# Designing a minibinder against pyruvate formate-lyase 1-activating enzyme

Our target was pyruvate formate-lyase 1-activating enzyme from the Patescibacteria group: MVQIAGYLKTSLIEWPGKIAAVIFVPGCNFRCPFCHNSDLSDPQKQPKLTFFEEGEIFADLKKRQKWVDAIVVTGGEPTLQPELAGFLKELKKMGFLTMIETNGSKPETITRLLKDGLIDFVAMDYKGNFDNYQNFINVKCQMSNVKSSMELILKSGIGCEFRTTVVPGLHNEKILIQMAGEIRSLIENCKLKIVNYRWVLQNFRPTNCLDLRFSELKPFTSGELKQSLKIVQKIIPTAEIRGD

We began with this 70-residue minibinder: MSASERVLARLDEVADEVFTSPKADDEIKYHMRRNLKFYQDAEDDGELENPDFVEFMMTSLSLIMELLNS

A model of the two together, with the target as the first chain:
Amino acid sequence: MVQIAGYLKTSLIEWPGKIAAVIFVPGCNFRCPFCHNSDLSDPQKQPKLTFFEEGEIFADLKKRQKWVDAIVVTGGEPTLQPELAGFLKELKKMGFLTMIETNGSKPETITRLLKDGLIDFVAMDYKGNFDNYQNFINVKCQMSNVKSSMELILKSGIGCEFRTTVVPGLHNEKILIQMAGEIRSLIENCKLKIVNYRWVLQNFRPTNCLDLRFSELKPFTSGELKQSLKIVQKIIPTAEIRGD
Amino acid sequence: MSASERVLARLDEVADEVFTSPKADDEIKYHMRRNLKFYQDAEDDGELENPDFVEFMMTSLSLIMELLNS
């Protein structure tokens, strides 16, 4: 069974243009200091979690099938749940569109979900520039896995977006330009003709961060973020700000 | 006041706000039109007092107002 630590019955913002329910799983293999979901991602907080019964969730979704378009699986990291594919398969049988929000650390899992037609949209975290990725996630990571996940998602033909939380002290204009160049290089190296993607910049929120020192940072102003957006849009025209 | 009367009152209030506001983009108007359709379908199906429908509608209308005012 998938572990379900949170259930939001209705959201208009998690999947723009859709009425979505949101499912939050516990556990993450990254330790991003700016993580807003420290209650789900911190292993020391996991024993204190209470979980929903999977059957209870399916029963509630059955009542909502007429109104809810889609299910978003997020939280910690959904690809760490061994039963994720089976869970998504049941959601698809009920007629829902499905999205996962993933850090991209498990390209093998993403490959299987794509091949089995279990996801209709992928939102993948793209935390920072590849050379310094460890600074953003605060763990050792094989960068080939993150790059492979981005390539797999781009090649899949499904709708997708890469999301970057823009954090003072971790990101700046030079970093964002480098990241834009990295996305462009991935597309060129994969020789992709038509790609259905966007790059979403999100402002940092200094609340409930995994690293408490990050809760004291002052976020970029809307004007600063918009100026950075104008610059990177010259490289990645699909780049946008969300949640200004 | 009955549950269906509360939903209709809220529906009319939110519709007036959405369709008169310069802040309402195409996405917000789309969500508003969907809620109008949900209400009409529930009326046609005799479901206006269904507590699951009422809870969904009141939540959806409140979320539309949050989008409008953000």
């Amino acid at each position: 069974m998938v572990q379900i630590a949170g259930y939001l019955k209705t959201s208009l913002i998690e999947w723009p243009g859709k009425i979505a329910a949101v499912i939050f799983v516990p556990g993450c293999n990254f330790r991003c200091p700016f993580c807003h979901n420290s209650d789900l991602s911190d292993p020391q907080k996991q024993p204190k979690l209470t979980f929903f019964e999977e059957g209870e969730i399916f029963a509630d979704l059955k009542k909502r099938q007429k109104w809810v378009d889609a299910i978003v699986v997020t939280g910690g990291e959904p690809t760490l749940q061994p039963e994720l594919a089976g869970f998504l398969k049941e959601l698809k049988k009920m007629g829902f569109l499905t999205m996962i929000e993933t850090n991209g650390s498990k390209p093998e899992t993403i490959t299987r979900l794509l091949k089995d037609g279990l996801i209709d949209f992928v939102a993948m975290d793209y935390k920072g520039n590849f050379d310094n990725y460890q600074n953003f996630i605060n763990v050792k990571c094989q960068m080939s896995n993150v790059k492979s996940s981005m390539e797999l998602i781009l090649k899949s033909g499904i709708g997708c977006e890469f999301r970057t939380t823009v954090v003072p002290g971790l990101h700046n204009e030079k970093i964002l330009i480098q990241m834009a160049g990295e996305i462009r290089s991935l597309i060129e190296n994969c020789k992709l003709k038509i790609v259905n993607y966007r790059w979403v910049l999100q402002n940092f929120r200094p609340t409930n961060c995994l690293d408490l020192r990050f809760s004291e940072l002052k976020p970029f102003t809307s004007g600063e973020l918009k100026q950075s957006l104008k610059i990177v849009q010259k490289i990645i025209p699909t780049a946008e700000i969300r949640g200004d | 006041m009955s549950a269906s009367e509360r939903v209709l009152a809220r529906l009319d209030e939110v519709a007036d706000e959405v369709f008169t506001s310069p802040k309402a983009d195409d996405e917000i108007k789309y969500h508003m039109r969907r809620n109008l359709k949900f209400y009409q379908d529930a009326e046609d199906d005799g479901e206006l007092e269904n507590p699951d429908f009422v809870e969904f509608m009141m939540t959806s209308l409140s979320l539309i107002m949050e989008l409008l005012n953000s």

The site had two neighbouring parts. One was a loop running from the target's Lys9 through Thr10, Leu12, Pro16 and Gly17 into a strand bearing Lys18 and Ile19. The other was a helical stretch carrying Lys63, Arg64 and Trp67, followed by Asp69 in a loop. The binder faced both with its second and third helices.

Every structure and outcome here reflects a model's prediction of the interface, and none was measured in a laboratory. Each round made substitutions in the current lead, the best design up to that point.

## Round 1: H31F/M32L

We first tried H31F/M32L in the binder's second helix, and the result was a better predicted binder than the starting design.

His31 had rested against the target's Leu12 and Gly17. Phe31 kept those partners and extended to Lys18 and Ile19, while the binder's Arg34 also settled against Ile19. A nonpolar ring plausibly suited this greasy patch better than a polar imidazole. Position 32 made no lasting target contact as either residue, so Phe31 was the likelier contributor, although it was not tested alone. Both substitutions were carried forward.

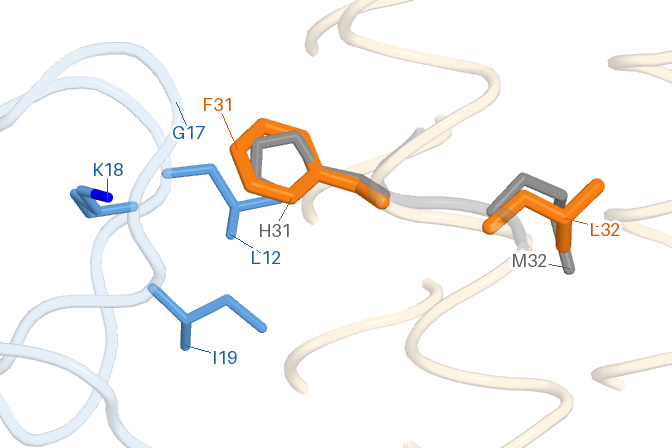
H31F/M32L is shown with the target's Leu12, Gly17, Lys18 and Ile19, with old side chains in gray, new ones in orange and target residues in blue. The close-ups each come from a single predicted structure, whose polar contacts are dashed; the text follows the consensus of the predictions, so the two can differ.

## Round 2: I64L/M65I

I64L/M65I, in the third helix, ranked about level with the current lead.

Ile64 had only grazed the target's Leu12, whereas Leu64 lay properly against it. However, the binder's Leu67 lost its own contact with Leu12, so one contact may simply have replaced another. Position 65 stayed clear of the target. Neither substitution was kept.

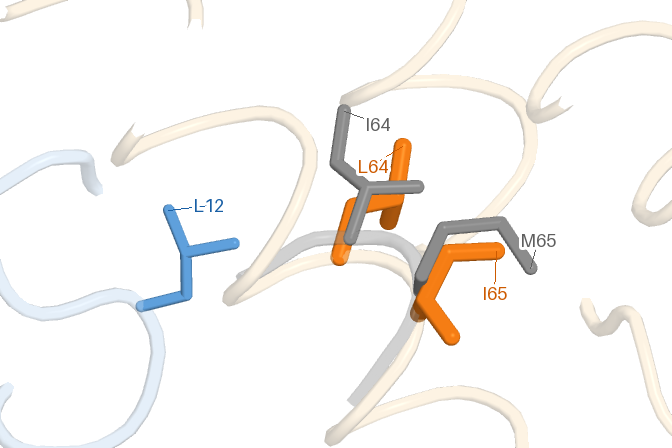
I64L/M65I is shown beside the target's Leu12.

## Round 3: E27H/E55S

With E27H/E55S, the design scored far below the current lead.

In the binder, Glu27 had hydrogen-bonded to the backbone of the target's Gly17, and Glu55 had formed a salt bridge with the target's Arg64. The variant could not be placed reliably on the target. Removing both carboxylates may have cost it a polar anchor in each part of the site.

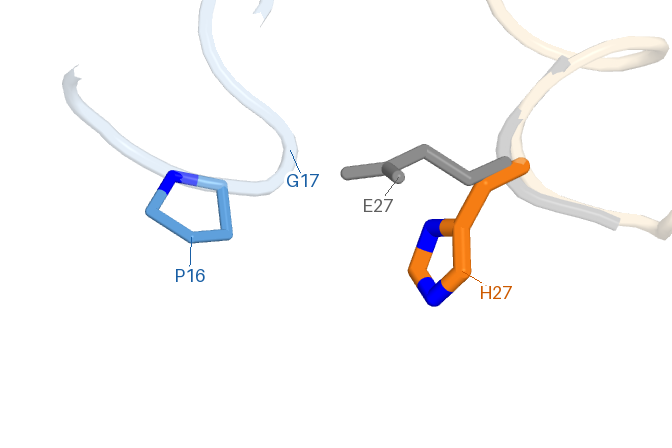
E27H is shown near the target's Pro16 and Gly17, with the variant laid onto the earlier design's pose.

## Round 4: F38A/F53V

The pair F38A/F53V was predicted to diminish binding sharply.

The binder's Phe38 had covered the target's Ile19 and Trp67, and Phe53 had also leaned on Trp67. With both rings gone, no dependable binding arrangement emerged. An indole offers a broad surface, which alanine and valine were probably too small to cover.

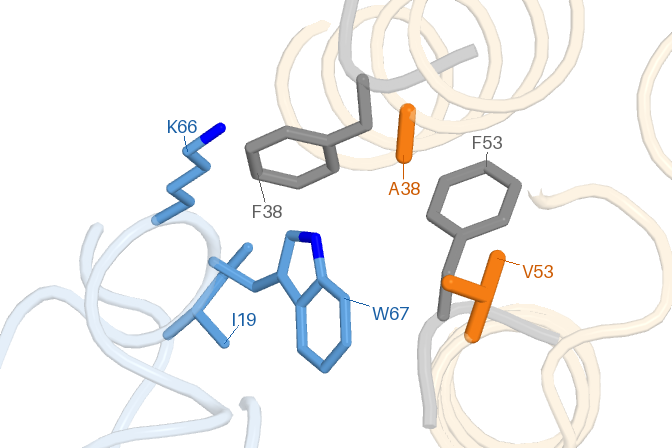
F38A/F53V is shown with the target's Ile19, Lys66 and Trp67.

## Round 5: F19K/I64L

Next came F19K/I64L, which was predicted to bind more tightly than the current lead.

Leu64 again turned a glancing touch on the target's Leu12 into real packing, and this time the binder's Leu67 stayed in contact too. Binder position 19, in the first helix, did not engage the target as phenylalanine or lysine. Since I64L had brought no gain alongside M65I, Lys19 may have helped indirectly, or Ile65 may have masked a benefit earlier. The contacts could not settle that. This variant became the current lead, with both substitutions added to Phe31 and Leu32.

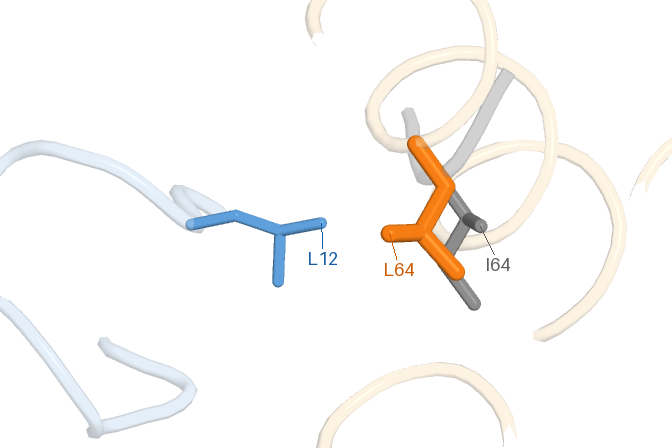
I64L is shown beside the target's Leu12.

## Round 6: D52S/F56R

D52S/F56R made a much poorer predicted binder.

The binder's Asp52 had lain against the target's Trp67, and Phe56 had spanned Ile19 and Trp67. The variant's position on the target was uncertain. Arginine would bring a positive charge into a hydrophobic cluster, near the target's Lys63 and Arg64, which seemed an unfavorable fit. The shorter, uncharged Ser52 may have added to the loss.

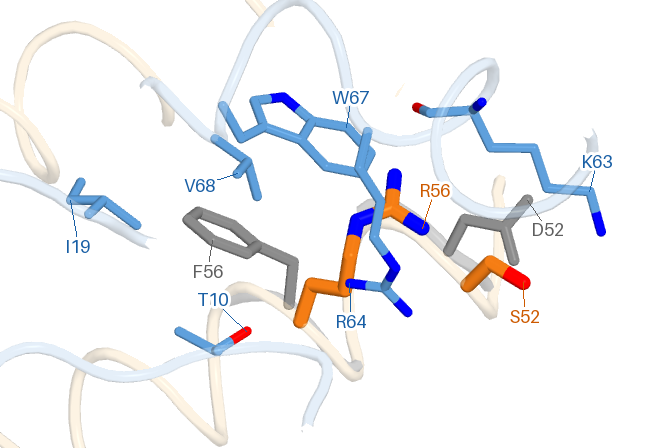
D52S/F56R is shown, laid onto the earlier design's pose, with target residues including Ile19, Lys63, Arg64 and Trp67.

## Round 7: F53K/L67F

After F53K/L67F, the design ranked far lower than the current lead.

The binder's Phe53 had met the target's Trp67, while its own Leu67 had met the target's Leu12. The model found no convincing placement for the variant. Lysine probably could not replace the flat nonpolar face of Phe53, and a ring at position 67 might have crowded the loop.

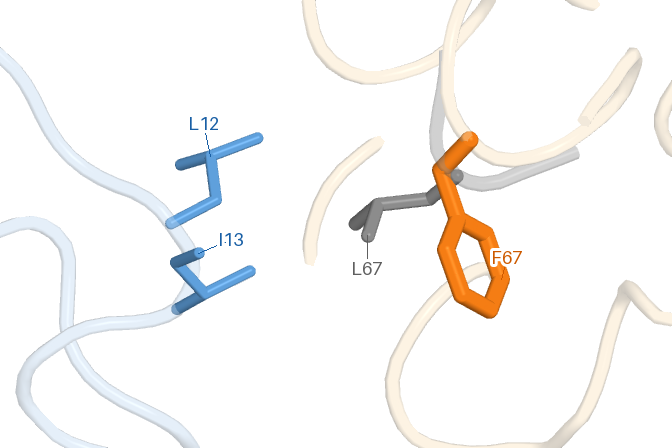
L67F is shown near the target's Leu12 and Ile13, with the variant laid onto the earlier design's pose.

## Round 8: E55Q/F56I

E55Q/F56I was predicted to bind much more weakly.

These looked like mild changes, yet the binding geometry became unreliable. Glutamine resembles the binder's Glu55 in shape but lacks the charge that paired with the target's Arg64. Isoleucine is hydrophobic like Phe56, but shorter and branched, and may not have bridged the target's Ile19 and Trp67. Either loss could have been responsible.

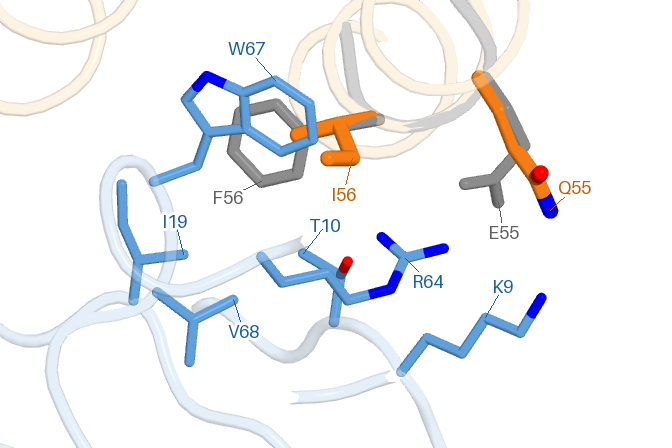
E55Q/F56I is shown, laid onto the earlier design's pose, with target residues including Ile19, Arg64 and Trp67.

## Round 9: K19F/S62D

We then tried K19F/S62D, and it scored far below the current lead.

Neither binder position held a contact with the target before or after. Elsewhere, the binder's Asp52 reached the target's Lys63 and Glu55 gained a salt bridge to Lys9, while Glu27 stopped packing against Gly17. These shifts did not explain so large a drop. The result fitted an indirect benefit from Lys19, but Asp62 could equally have been at fault.

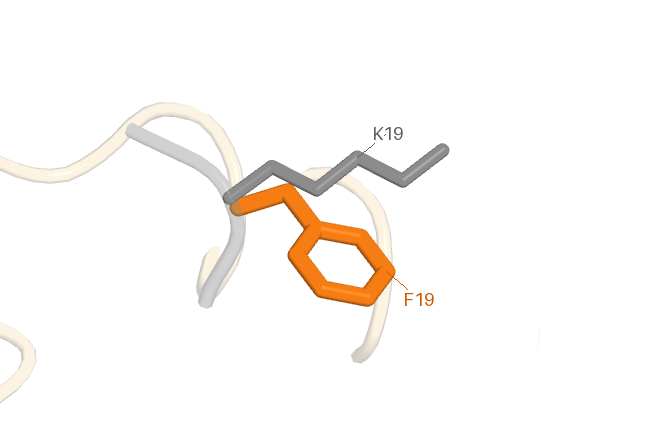
K19F is shown, with no target residue close enough to be drawn.

## Round 10: L63I/L67S

L63I/L67S ranked lower than the current lead.

Ile63 preserved the contacts that the binder's Leu63 had made with the target's Thr10 and Leu12. Ser67, though, let go of Leu12, and the binder's Glu27 no longer nestled against Gly17. The small, polar serine was the more obvious suspect, since it left less nonpolar cover around Leu12.

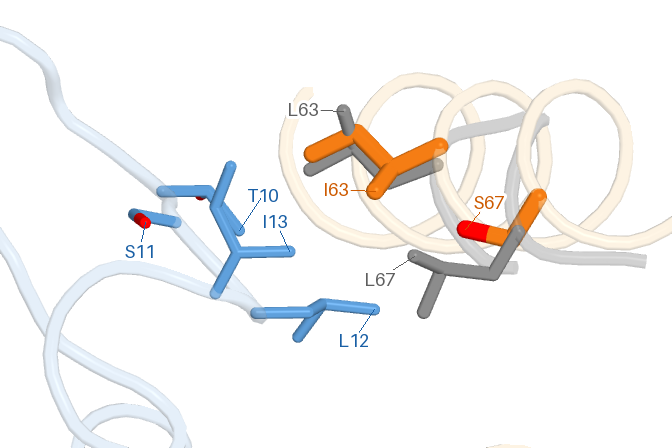
L63I/L67S is shown with the target's Thr10, Ser11, Leu12 and Ile13.

## Round 11: Y30W/R34F

The substitutions Y30W/R34F gave a far poorer predicted binder.

The binder's Tyr30 had merely brushed the target's Gly17. Arg34 had done two jobs, lying against the target's Ile19 and pairing its charge with Asp69. The variant had no trustworthy placement. Phenylalanine could offer nonpolar surface but no salt bridge, and the bulkier Trp30 may also have been hard to accommodate.

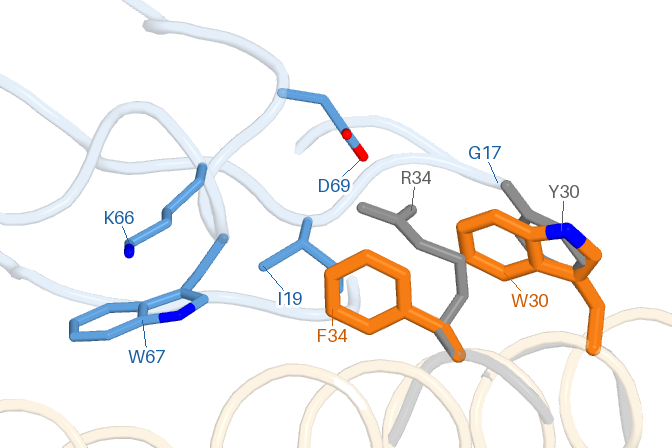
Y30W/R34F is shown, laid onto the earlier design's pose, with target residues including Gly17, Ile19 and Asp69.

## Round 12: F53M/T59R

F53M/T59R was predicted to diminish binding greatly.

The binder's Phe53 had rested on the target's Trp67, and Thr59 had been at the fringe of Thr10. How the variant would sit was unclear. Flexible methionine may have been a poor stand-in for a rigid ring, while Arg59 added bulk and charge at the edge of the interface.

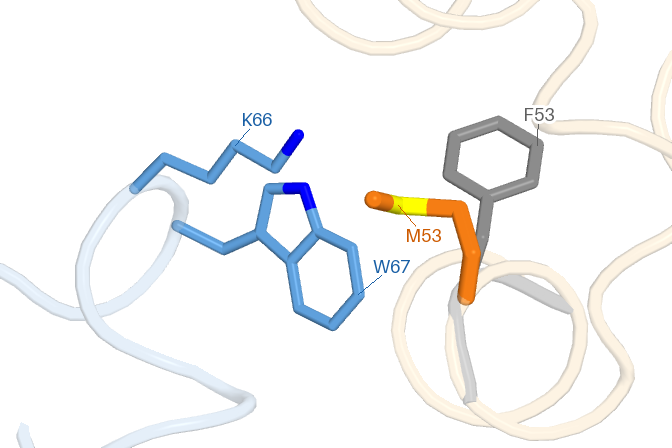
F53M is shown near the target's Lys66 and Trp67, with the variant laid onto the earlier design's pose.

## Round 13: R34H/F53Y

With R34H/F53Y, the design again ranked far lower.

No reliable complex emerged. Histidine is shorter than the binder's Arg34 and mostly neutral, so it was unlikely to keep the salt bridge to the target's Asp69. Tyrosine retained a ring at the position facing Trp67 but added a hydroxyl. Every replacement of Phe53 had fared badly, though always alongside another substitution.

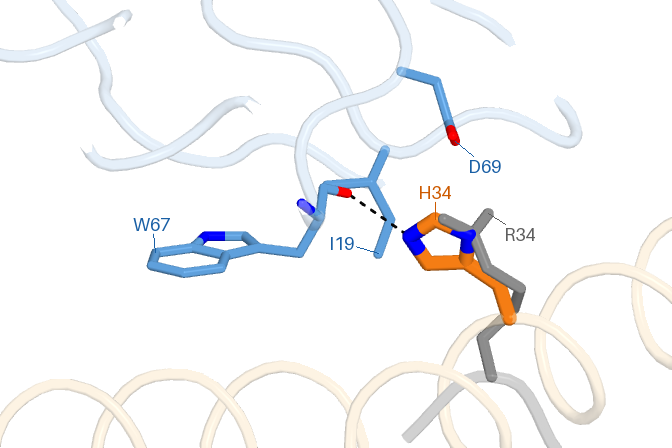
R34H is shown with the target's Ile19, Trp67 and Asp69.

## Round 14: E27W/S60I

E27W/S60I was predicted to bind more weakly than the current lead.

The binder's Trp27 still touched the target's Gly17, but gave up the backbone hydrogen bond and the Pro16 contact of Glu27. Ser60 had scarcely reached the target's Leu12, whereas Ile60 pressed against Thr10, Leu12 and Ile19. The binder's Glu55 also switched its salt bridge from Arg64 to Lys9. The added hydrophobic contact apparently did not make up for the altered polar interactions.

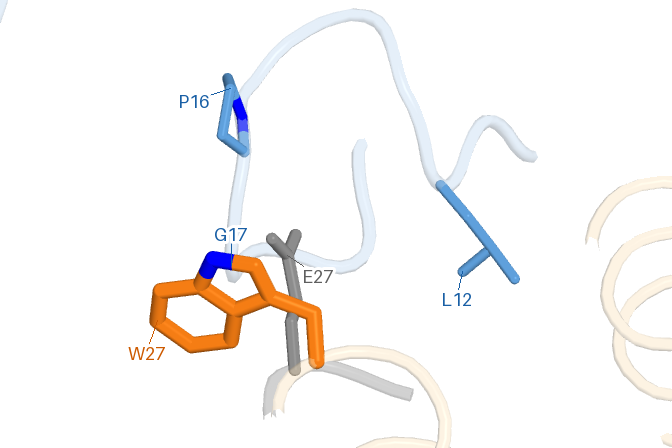
E27W is shown with the target's Leu12, Pro16 and Gly17.

## Round 15: F31H/F56H

F31H/F56H scored far below the current lead.

The binder's His31 kept only the target's Leu12, losing Gly17, Lys18 and Ile19. His56 kept Trp67 but also lost Ile19. The binder's Glu27 stopped packing on Gly17, and new contacts from Glu55 to Lys9 and from Leu67 to Ile13 did not rescue the design. As in round 1, this suggested that the surface around Ile19 preferred phenylalanine to a smaller, polar ring.

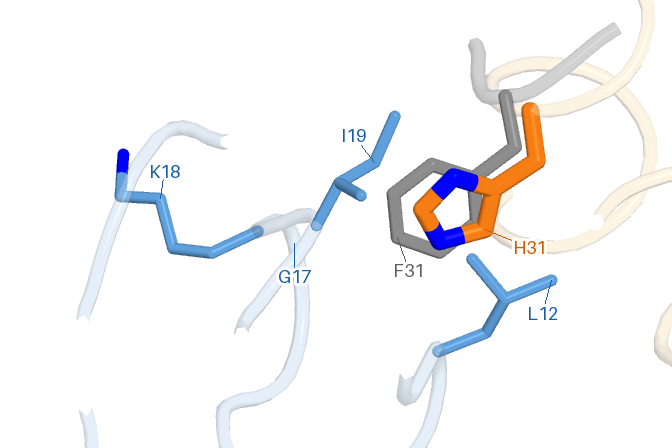
F31H is shown with the target's Leu12, Gly17, Lys18 and Ile19.

## What this target wants from a binder

The best design came from round 5 and carried F19K/H31F/M32L/I64L. It ranked far higher than the start, with a confidently predicted interface.

Its sequence was: MSASERVLARLDEVADEVKTSPKADDEIKYFLRRNLKFYQDAEDDGELENPDFVEFMMTSLSLLMELLNS

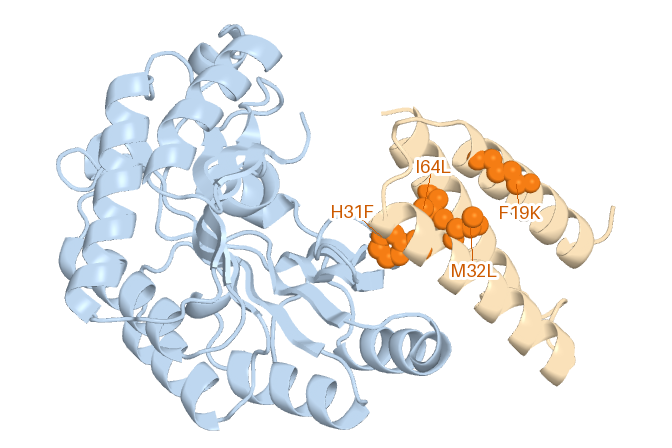
The final complex is shown with the target in pale blue, the binder in pale orange and side chains that differ from the start as orange spheres.

Because the substitutions came in pairs, preferences at single positions remained inferences. The predictions favored broad nonpolar cover: binder Phe31 over the target's Leu12 and Gly17 to Ile19, Phe38 and Phe56 across Ile19 and Trp67, and Phe53 against Trp67, with Asp52 alongside. Around the target's Leu12, they favored leucines at binder positions 63, 64 and 67.

They also favored keeping the binder's polar anchors: Glu27 to the target's Gly17 backbone, Arg34 to Asp69, and Glu55 to Arg64. The changes to avoid, on these predictions, were shrinking the phenylalanines or making them polar, removing those anchors, and trading them for extra hydrophobic contact.